An antibody Fv against ribosomal protein uS11c

We begin with an antibody Fv whose loops lie across the beta sheet of its target, small ribosomal subunit protein uS11c.

Target sequence: MAKQIRKIGVRKTKRKIPKGVVHVQATFNNTIVTITDVRGEVLSWSSAGACGFKGTKKGTPFAAQTAAENAVRQVIDQGMKQAEIMISGPGSGRETAIRAIQAAGLGITLIRDVTPIPHNGCRPPKKRRV

Starting design: VH: EVQLVQSGAEVKKPGSSVKVSCKASGGTLSNYAVSWVRQAPGQGLEWMGGIIDFIDHTNYAQKFQGRVTITADESTSTAYMELSSLRSEDTAVYYCARGLGPKSPVFSGFGSWGQGTLVTVSS VL: NFMLTQPHSVSESPGKTVTISCTRSSGRIRTAAVYWYQQRPGSAPTTVIYRGTERPSGVPDRFSGSIDSSSNSASLTISGLKTEDEADYYCQSYETPIGPAVFGGGTKLTVL

Co-folded model of the target and the binder:
């Protein structure tokens, strides 16, 4: 307890946060789950690596489930009831992460795929050079 | 207060690579997000990519995907950005920047900036 | 992806107040996801507002940040303008914390 209090300098105490946003990044080699409030402040995070998975196992559905469960439990303890899900990346753990978030007890109000889409391309800015 | 000290200016030929270093003095990088931001002459700031070592995550702006590599050496508190296949439009000042607080996995929001490294690409 | 749009330049007299806008093109702007930087000529940028409204130590309280959800924009307001405030100002934001950071195009502030 005393040592964690010194480490908890970045965590707010006892704040009730009923709504938030769960950000899931599922890549080939990792799954990272970051949870924010509706203002965008980071409240908790976990990753497959933080849960002890190594190498390509960090991109597996089981690793994604574990990371999601870990991050969500932290905000359940802060009173979160509902969340939007922002998910990105091609990893196989996308659906498993979503199910784990629901099973942990968050009401999902929205799911949005925010994977970056090629749009501007690699063309240099033309107008600023003159 | 941490200082980010970058390697010196470089002049490079088209087609070559450059590797810029960013060393933390009076602090560490391993518990922070570290980003690389460039600025061409007379232009705005452009995020190139970053590394968040404590979650084993590296991300690159789509424009630089495939040409940029960002790494960190925890033992020396140094981050590196390598940009390959250089062109004249890569002439810019390159900045490293460290995130606001320890254990905050966010690429936006910088608490400290390096002094910048001028990379000139000329034939 | 989204873009952040800033005016190219603004000007105002010493002692007056200026507001620099930063409008997000798509998706909802979120207060804690917004940051502001000041860059004087020839210098590296420095942070003047983080998480939408908070000032780093050493930044005068005449600098303030705000969010307008209806216009999907953030604002940097500088009151009591001083000639030393003449600089380029950039907003920055993100959609996903570990995703790409996005800068606005920058605003040149002139103090006349």
């Amino acid at each position: 307890m005393a040592k964690q209090i010194r480490k908890i300098g970045v965590r707010k105490t006892k704040r009730k946060i009923p709504k938030g946003v769960v950000h899931v990044q599922a890549t080939f080699n990792n799954t990272i789950v970051t949870i924010t409030d509706v203002r965008g402040e980071v409240l908790s995070w976990s990753s497959a690596g933080a849960c002890g998975f190594k190498g390509t196992k960090k991109g597996t559905p089981f690793a994604a489930q574990t990371a999601a469960e870990n991050a969500v439990r932290q905000v359940i303890d802060q009173g979160m009831k509902q969340a939007e899900i922002m998910i990105s990346g091609p990893g196989s753990g996308r659906e498993t992460a979503i199910r784990a978030i629901q099973a942990a007890g968050l009401g999902i109000t929205l799911i949005r795929d925010v994977t970056p889409i090629p749009h501007n391309g690699c063309r240099p800015p033309k107008k600023r050079r003159v | 207060e941490v200082q980010l000290v970058q390697s010196g200016a470089e002049v490079k030929k088209p087609g070559s690579s450059v590797k810029v270093s960013c060393k933390a003095s009076g602090g560490t990088l391993s518990n922070y997000a570290v980003s690389w931001v460039r600025q061409a002459p007379g232009q705005g700031l452009e995020w190139m990519g970053g590394i968040i070592d404590f979650i084993d995550h590296t991300n690159y702006a789509q424009k630089f995907q495939g040409r940029v590599t960002i790494t960190a050496d925890e033992s020396t508190s140094t981050a590196y950005m390598e940009l390959s296949s250089l062109r004249s439009e890569d002439t810019a000042v390159y900045y490293c920047a460290r995130g606001l607080g320890p254990k905050s996995p966010v690429f936006s929001g910088f608490g400290s900036w390096g002094q910048g490294t001028l990379v000139t690409v000329s034939s | 992806n989204f873009m952040l749009t800033q005016p190219h330049s603004v000007s105002e007299s010493p002692g007056k107040t200026v507001t620099i806008s930063c409008t997000r093109s798509s998706g909802r702007i979120r207060t804690a996801a917004v940051y502001w930087y000041q860059q004087r000529p020839g210098s590296a940028p420095t942070t003047v507002i983080y998480r939408g409204t908070e000032r780093p130590s050493g930044v005068p309280d005449r600098f303030s940040g705000s969010i307008d959800s209806s216009s999907n924009s953030a604002s940097l307001t500088i009151s009591g303008l001083k000639t030393e405030d003449e600089a380029d100002y950039y907003c920055q934001s993100y959609e996903t914390p570990i995703g790409p950071a996005v800068f606005g195009g920058g605003t040149k502030l002139t103090v006349l």

Numbering runs sequentially along each chain, not by an antibody scheme. Heavy CDR-H2 rests on target Ile32 and Trp45, and CDR-H3 also meets Trp45. Light CDR-L3 covers target His23, Gln25 and Thr34, while CDR-L1 runs along the target loop from Arg39 to Glu41. All structures and changes in binding here are computed, not measured.

Our first step is light Ile98Thr, where the isoleucine lies against target Gln25 and Ile32. This mutation is predicted to favor binding, and it becomes the running best. Thr98 hydrogen-bonds to Gln25, suggesting that a small polar side chain suits this amide. The pose also shifts, adding hydrogen bonds to target Val38, Ser47 and Ile117 and losing the one to Gly40.

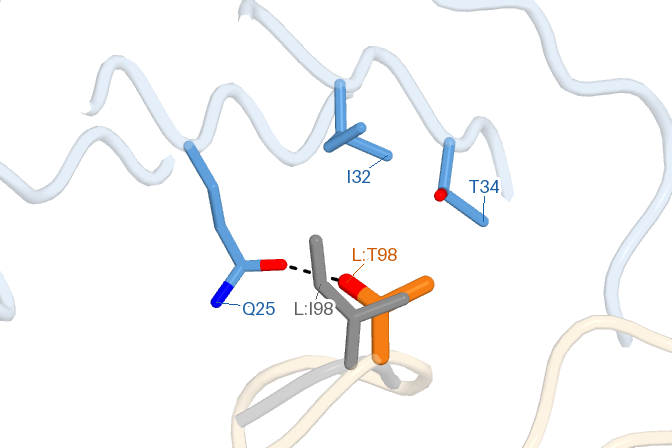
Light Ile98Thr, with the old side chain gray, the new one orange, and target Gln25, Ile32 and Thr34 blue. These views use one predicted model apiece and draw its polar contacts as dashes; the text counts only contacts that most of the models share.

Next comes heavy Ile55Leu/His57Phe with light Tyr94Gln. Ile55 touches target Ile32 and Trp45, His57 touches Ile32, and Tyr94 grazes target Gly40. The variant is expected to bind about as well as the running best, which stays. Phe57 reaches target Gln25, and light Thr96 gains contacts with target His23 and Val114. But Gln94 finds no stable partner, and CDR-L1 loses bonds to target Val38, Arg39 and Glu84, so gains and losses may cancel.

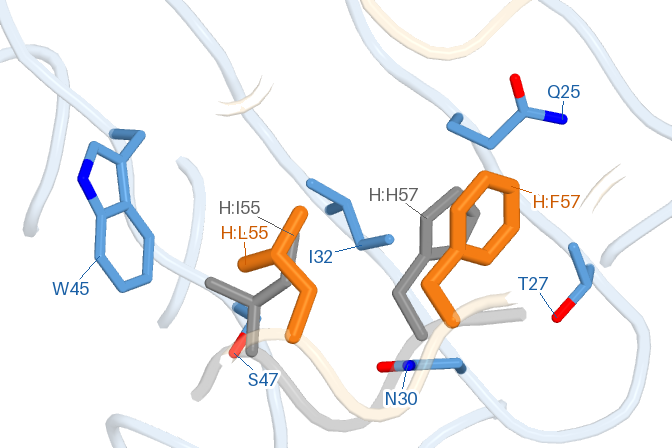
Heavy Ile55Leu/His57Phe near target Gln25, Ile32 and Trp45.

Now take light Ala32Gln. The alanine nestles against target Arg39, Gly40 and Glu41, bonding backbone to backbone with Arg39. The prediction is much looser binding than the running best. Glutamine keeps those contacts, though the pose moves and a hydrogen bond to target Ile117 disappears. The contacts hardly explain so large a drop, but crowding is a possibility.

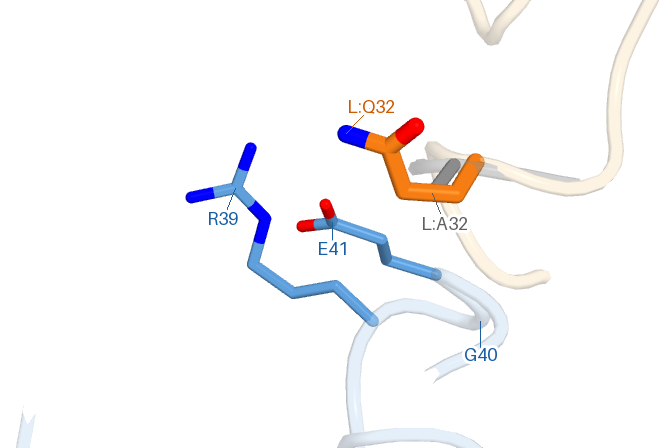
Light Ala32Gln beside target Arg39, Gly40 and Glu41.

Heavy Pro105Phe replaces a CDR-H3 proline that sits on target Val42 and Trp45. The modelled interaction suffers. Phenylalanine retains only Trp45, and the shifted pose gives up the hydrogen bond from heavy Ile55 to target Ser47. The larger ring probably cannot settle where the compact proline does.

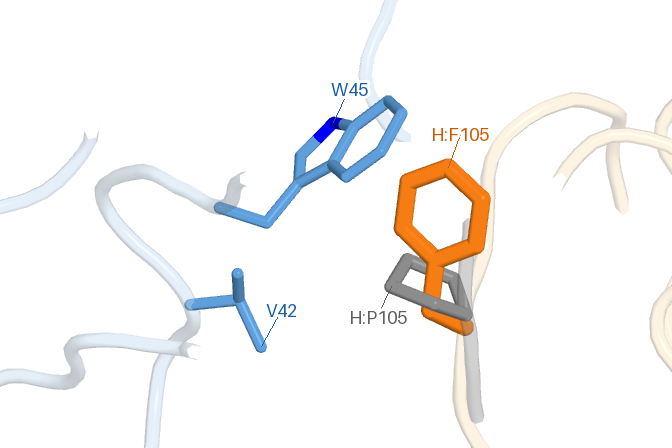
Heavy Pro105Phe with target Val42 and Trp45.

Light Ala32Glu returns us to the alanine on the target's Arg39 loop. With this mutation, binding is expected to weaken sharply. No reliable pose emerges, so we can only infer the cause: glutamate adds bulk and brings a negative charge close to target Glu41.

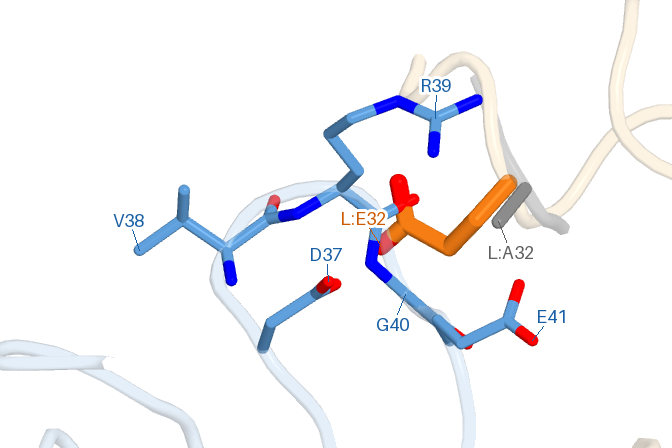
Light Ala32Glu, laid onto the earlier pose, beside target Asp37 through Glu41.

We then take heavy Ile55Leu/His57Phe alone, again changing the residues over target Ile32 and Trp45. The pair is predicted to favor binding and joins Thr98 in the running best. Leu55 keeps its backbone hydrogen bonds to target Asn30 and Ser47, stays on Trp45, and trades packing on Ile32 for Ser47. Phe57 covers Ile32, plausibly a better hydrophobic match than histidine, although we cannot divide the credit. Light Tyr94Gln apparently offset this gain earlier.

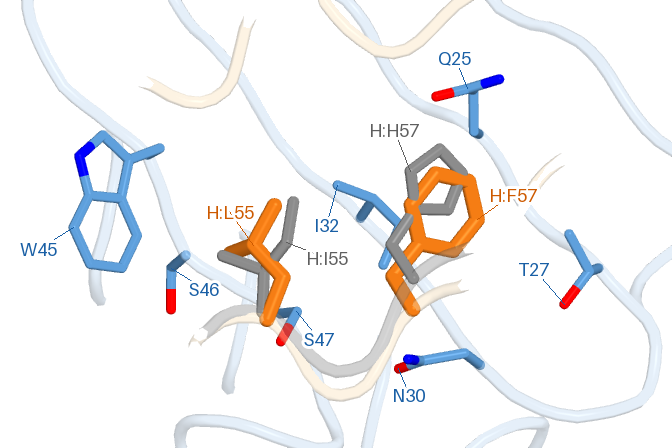
Heavy Ile55Leu/His57Phe among target Asn30, Ile32, Trp45 and Ser47.

The next step combines heavy Phe54Met with light Thr96Arg. Phe54 leans on target Trp45, and Thr96 on target His23 and Gln25. This variant is computed to be a far weaker binder, with no dependable placement. Losing aromatic packing could be responsible, as could forcing a long, charged arginine against the sheet.

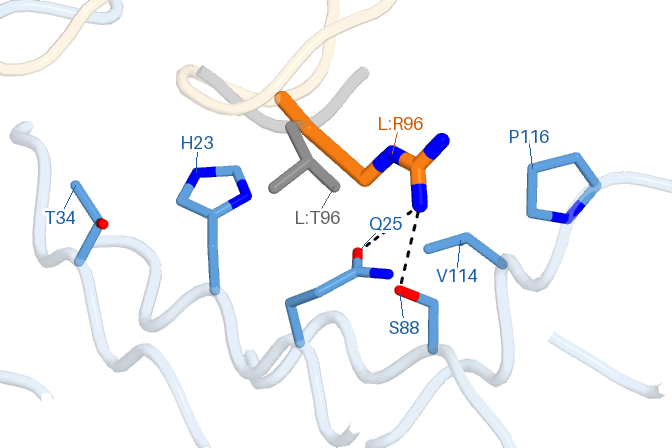
Light Thr96Arg near target His23, Gln25 and Val114.

Consider heavy Phe57Ile with light Ala32Pro/Thr96Gly. The original residues meet, respectively, target Ile32, the Arg39 loop, and His23 with Gln25. Predicted binding is much looser, and the pose is uncertain. Proline has no backbone NH to donate, glycine removes a side chain, and isoleucine removes a ring; any of these might matter.

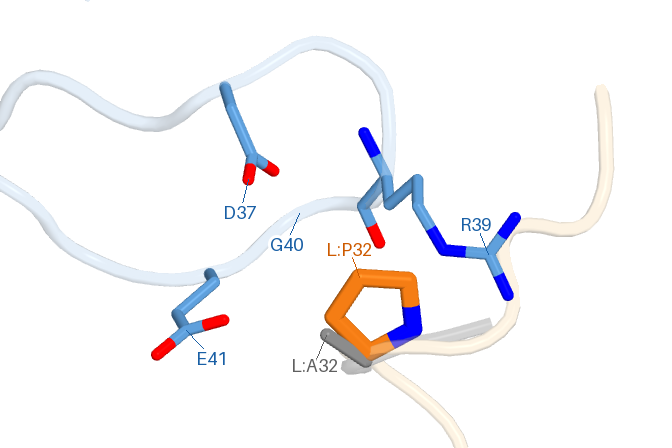
Light Ala32Pro, laid onto the earlier pose, near target Arg39, Gly40 and Glu41.

Heavy Pro105Leu revisits the proline on target Val42 and Trp45. The computed interaction suffers badly, leaving no trustworthy pose. Leucine and phenylalanine are both hydrophobic, so the site seems to depend on proline's compact shape or its restraint of the loop.

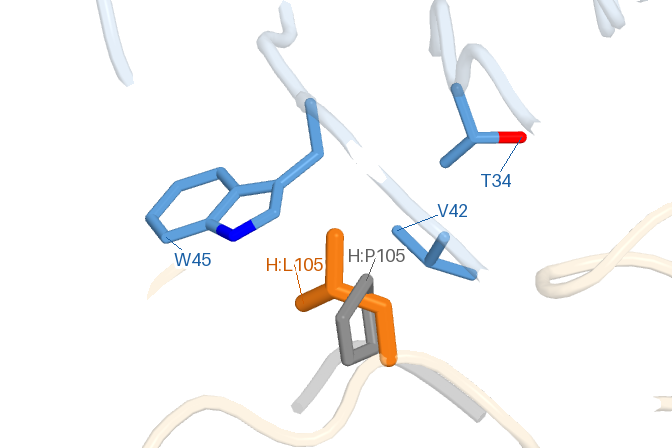
Heavy Pro105Leu, laid onto the earlier pose, with target Thr34, Val42 and Trp45.

Now we have heavy Phe57Ile with light Ala32Pro/Thr98Phe. Phe57 covers target Ile32, Ala32 adjoins the Arg39 loop, and Thr98 bonds to target Gln25. Binding is predicted to weaken greatly, and the Fv cannot be placed with confidence. Phenylalanine lacks threonine's hydrogen-bonding hydroxyl, but the other two mutations also appeared in an earlier large loss, so the cause stays open.

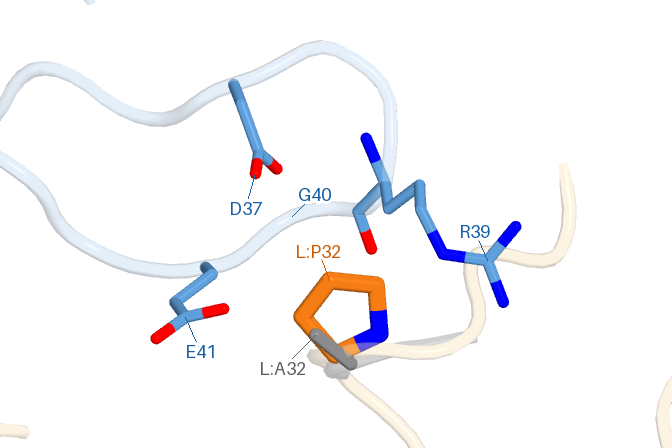
Light Ala32Pro, overlaid on the earlier pose, beside target Asp37 and Arg39 through Glu41.

Next is heavy Leu29Phe with light Ala33Ser/Tyr94Gln. Leu29 has no lasting target contact, while Ala33 and Tyr94 only brush target Arg39 and Gly40, respectively. Together the mutations are predicted to favor binding, and all three enter the running best. Ser33 still only brushes Arg39, and the other two make no stable contact. Elsewhere, heavy Phe57 reaches target Gln25, heavy Pro105 reaches target Thr34, and light Thr96 hydrogen-bonds to target His23, while CDR-L3 gives up some contact with Gln25. The benefit looks indirect, and no single mutation can claim it.

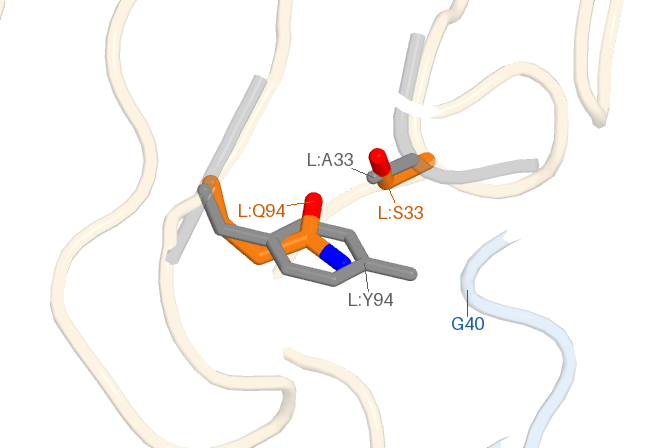
Light Ala33Ser/Tyr94Gln with target Gly40.

Heavy Phe54Trp/Leu55Tyr changes neighbors that rest on target Trp45, with Leu55 also against target Ser47. The variant is expected to be a much weaker binder, and no convincing pose is found. Enlarging both side chains may overfill the space around the target's tryptophan.

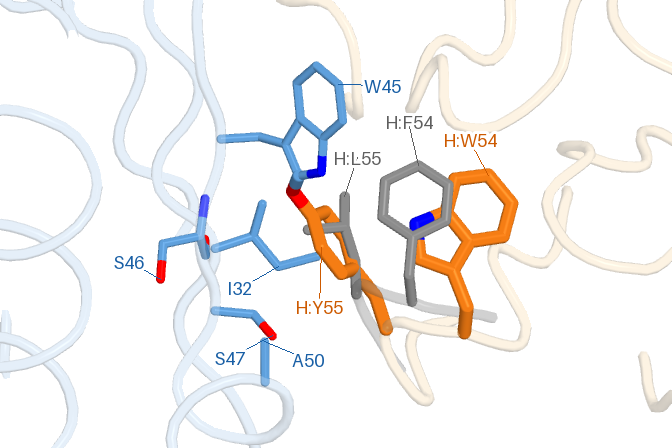
Heavy Phe54Trp/Leu55Tyr near target Ile32, Trp45 and Ser47.

Light Ser33Tyr replaces the serine that skims target Arg39. Modelled binding is far looser than for the running best. Tyrosine touches and hydrogen-bonds to target Glu41, but light Arg30 loses its hold on target Val38, Arg39 and Gly40. The ring probably gains its contact by displacing CDR-L1, so a new hydrogen bond need not mean a better interface.

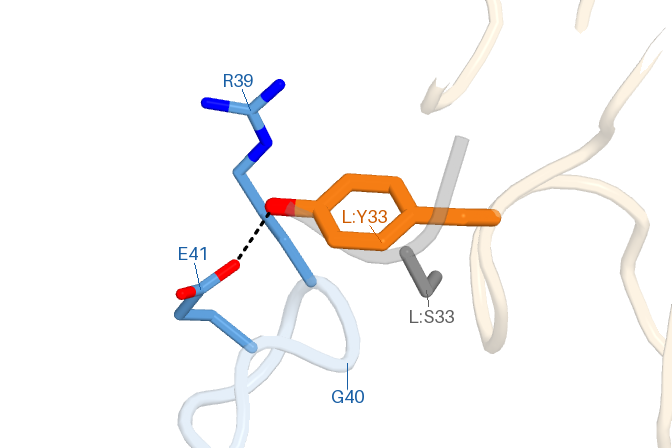
Light Ser33Tyr beside target Arg39, Gly40 and Glu41.

We turn to heavy Leu55Ala/Gly111Glu with light Glu95Leu. Leu55 lies on target Trp45 and Ser47, Gly111 has no consistent contact, and Glu95 touches target Val114. The predicted interaction suffers severely, with no reliable structure to inspect. Alanine may leave a gap, or replacing glycine may distort CDR-H3, but the effects cannot be separated.

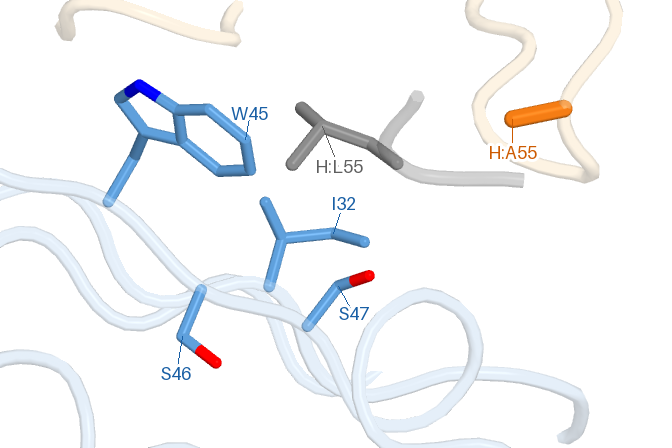
Heavy Leu55Ala, laid onto the earlier pose, near target Ile32, Trp45 and Ser47.

Another step joins heavy Phe54Asn to light Arg51Tyr/Thr98His. Phe54 contacts target Trp45, Arg51 forms a salt bridge with target Glu41, and Thr98 meets target Gln25 and Ile32. Binding is expected to weaken greatly, and the pose is unresolved. Aromatic packing, a charge pair and a snug polar contact are all put at risk, and any could contribute.

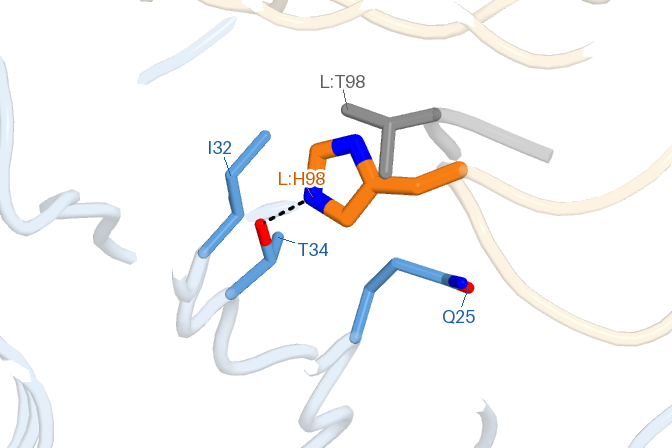
Light Thr98His with target Gln25, Ile32 and Thr34.

The best design overall therefore carries heavy Leu29Phe/Ile55Leu/His57Phe and light Ala33Ser/Tyr94Gln/Ile98Thr. It is predicted to bind far better than the start, through a confidently modelled interface.

Final design: VH: EVQLVQSGAEVKKPGSSVKVSCKASGGTFSNYAVSWVRQAPGQGLEWMGGIIDFLDFTNYAQKFQGRVTITADESTSTAYMELSSLRSEDTAVYYCARGLGPKSPVFSGFGSWGQGTLVTVSS VL: NFMLTQPHSVSESPGKTVTISCTRSSGRIRTASVYWYQQRPGSAPTTVIYRGTERPSGVPDRFSGSIDSSSNSASLTISGLKTEDEADYYCQSQETPTGPAVFGGGTKLTVL

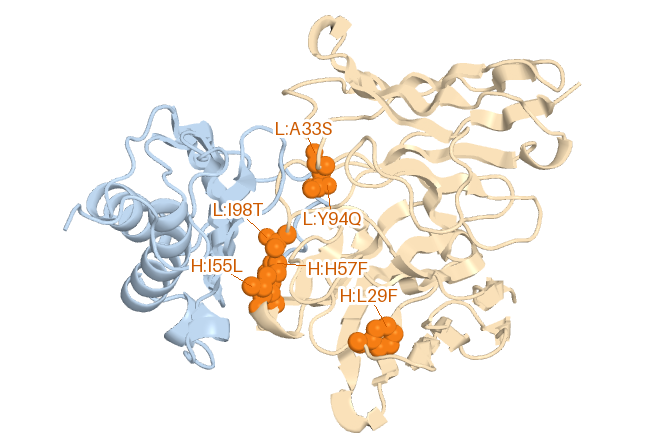
The final complex, with the target pale blue, the binder pale orange, and side chains that differ from the start as orange spheres.

So what does this target want? Over target Ile32, Val42 and Trp45, the predictions favor fitted hydrophobic side chains: heavy Phe54, Leu55 and Phe57, and a compact Pro105. At target His23 and Gln25, they favor small hydrogen-bonding residues, light Thr96 and Thr98, with Pro97 packed between them. Along the target's Arg39 loop, they favor small residues at light 32 and 33, which appear to let the backbones pair. Salt bridges complete the modelled interface, from heavy Asp56 to target Lys58, light Arg30 to target Glu84, and light Arg51 to target Glu41.

The predictions argue most clearly against long or bulky side chains at light 32, light 33 and heavy 105, where single mutations show the cost. Replacing heavy Phe54 or light Thr96 also looks risky, though that evidence comes only from combined mutations.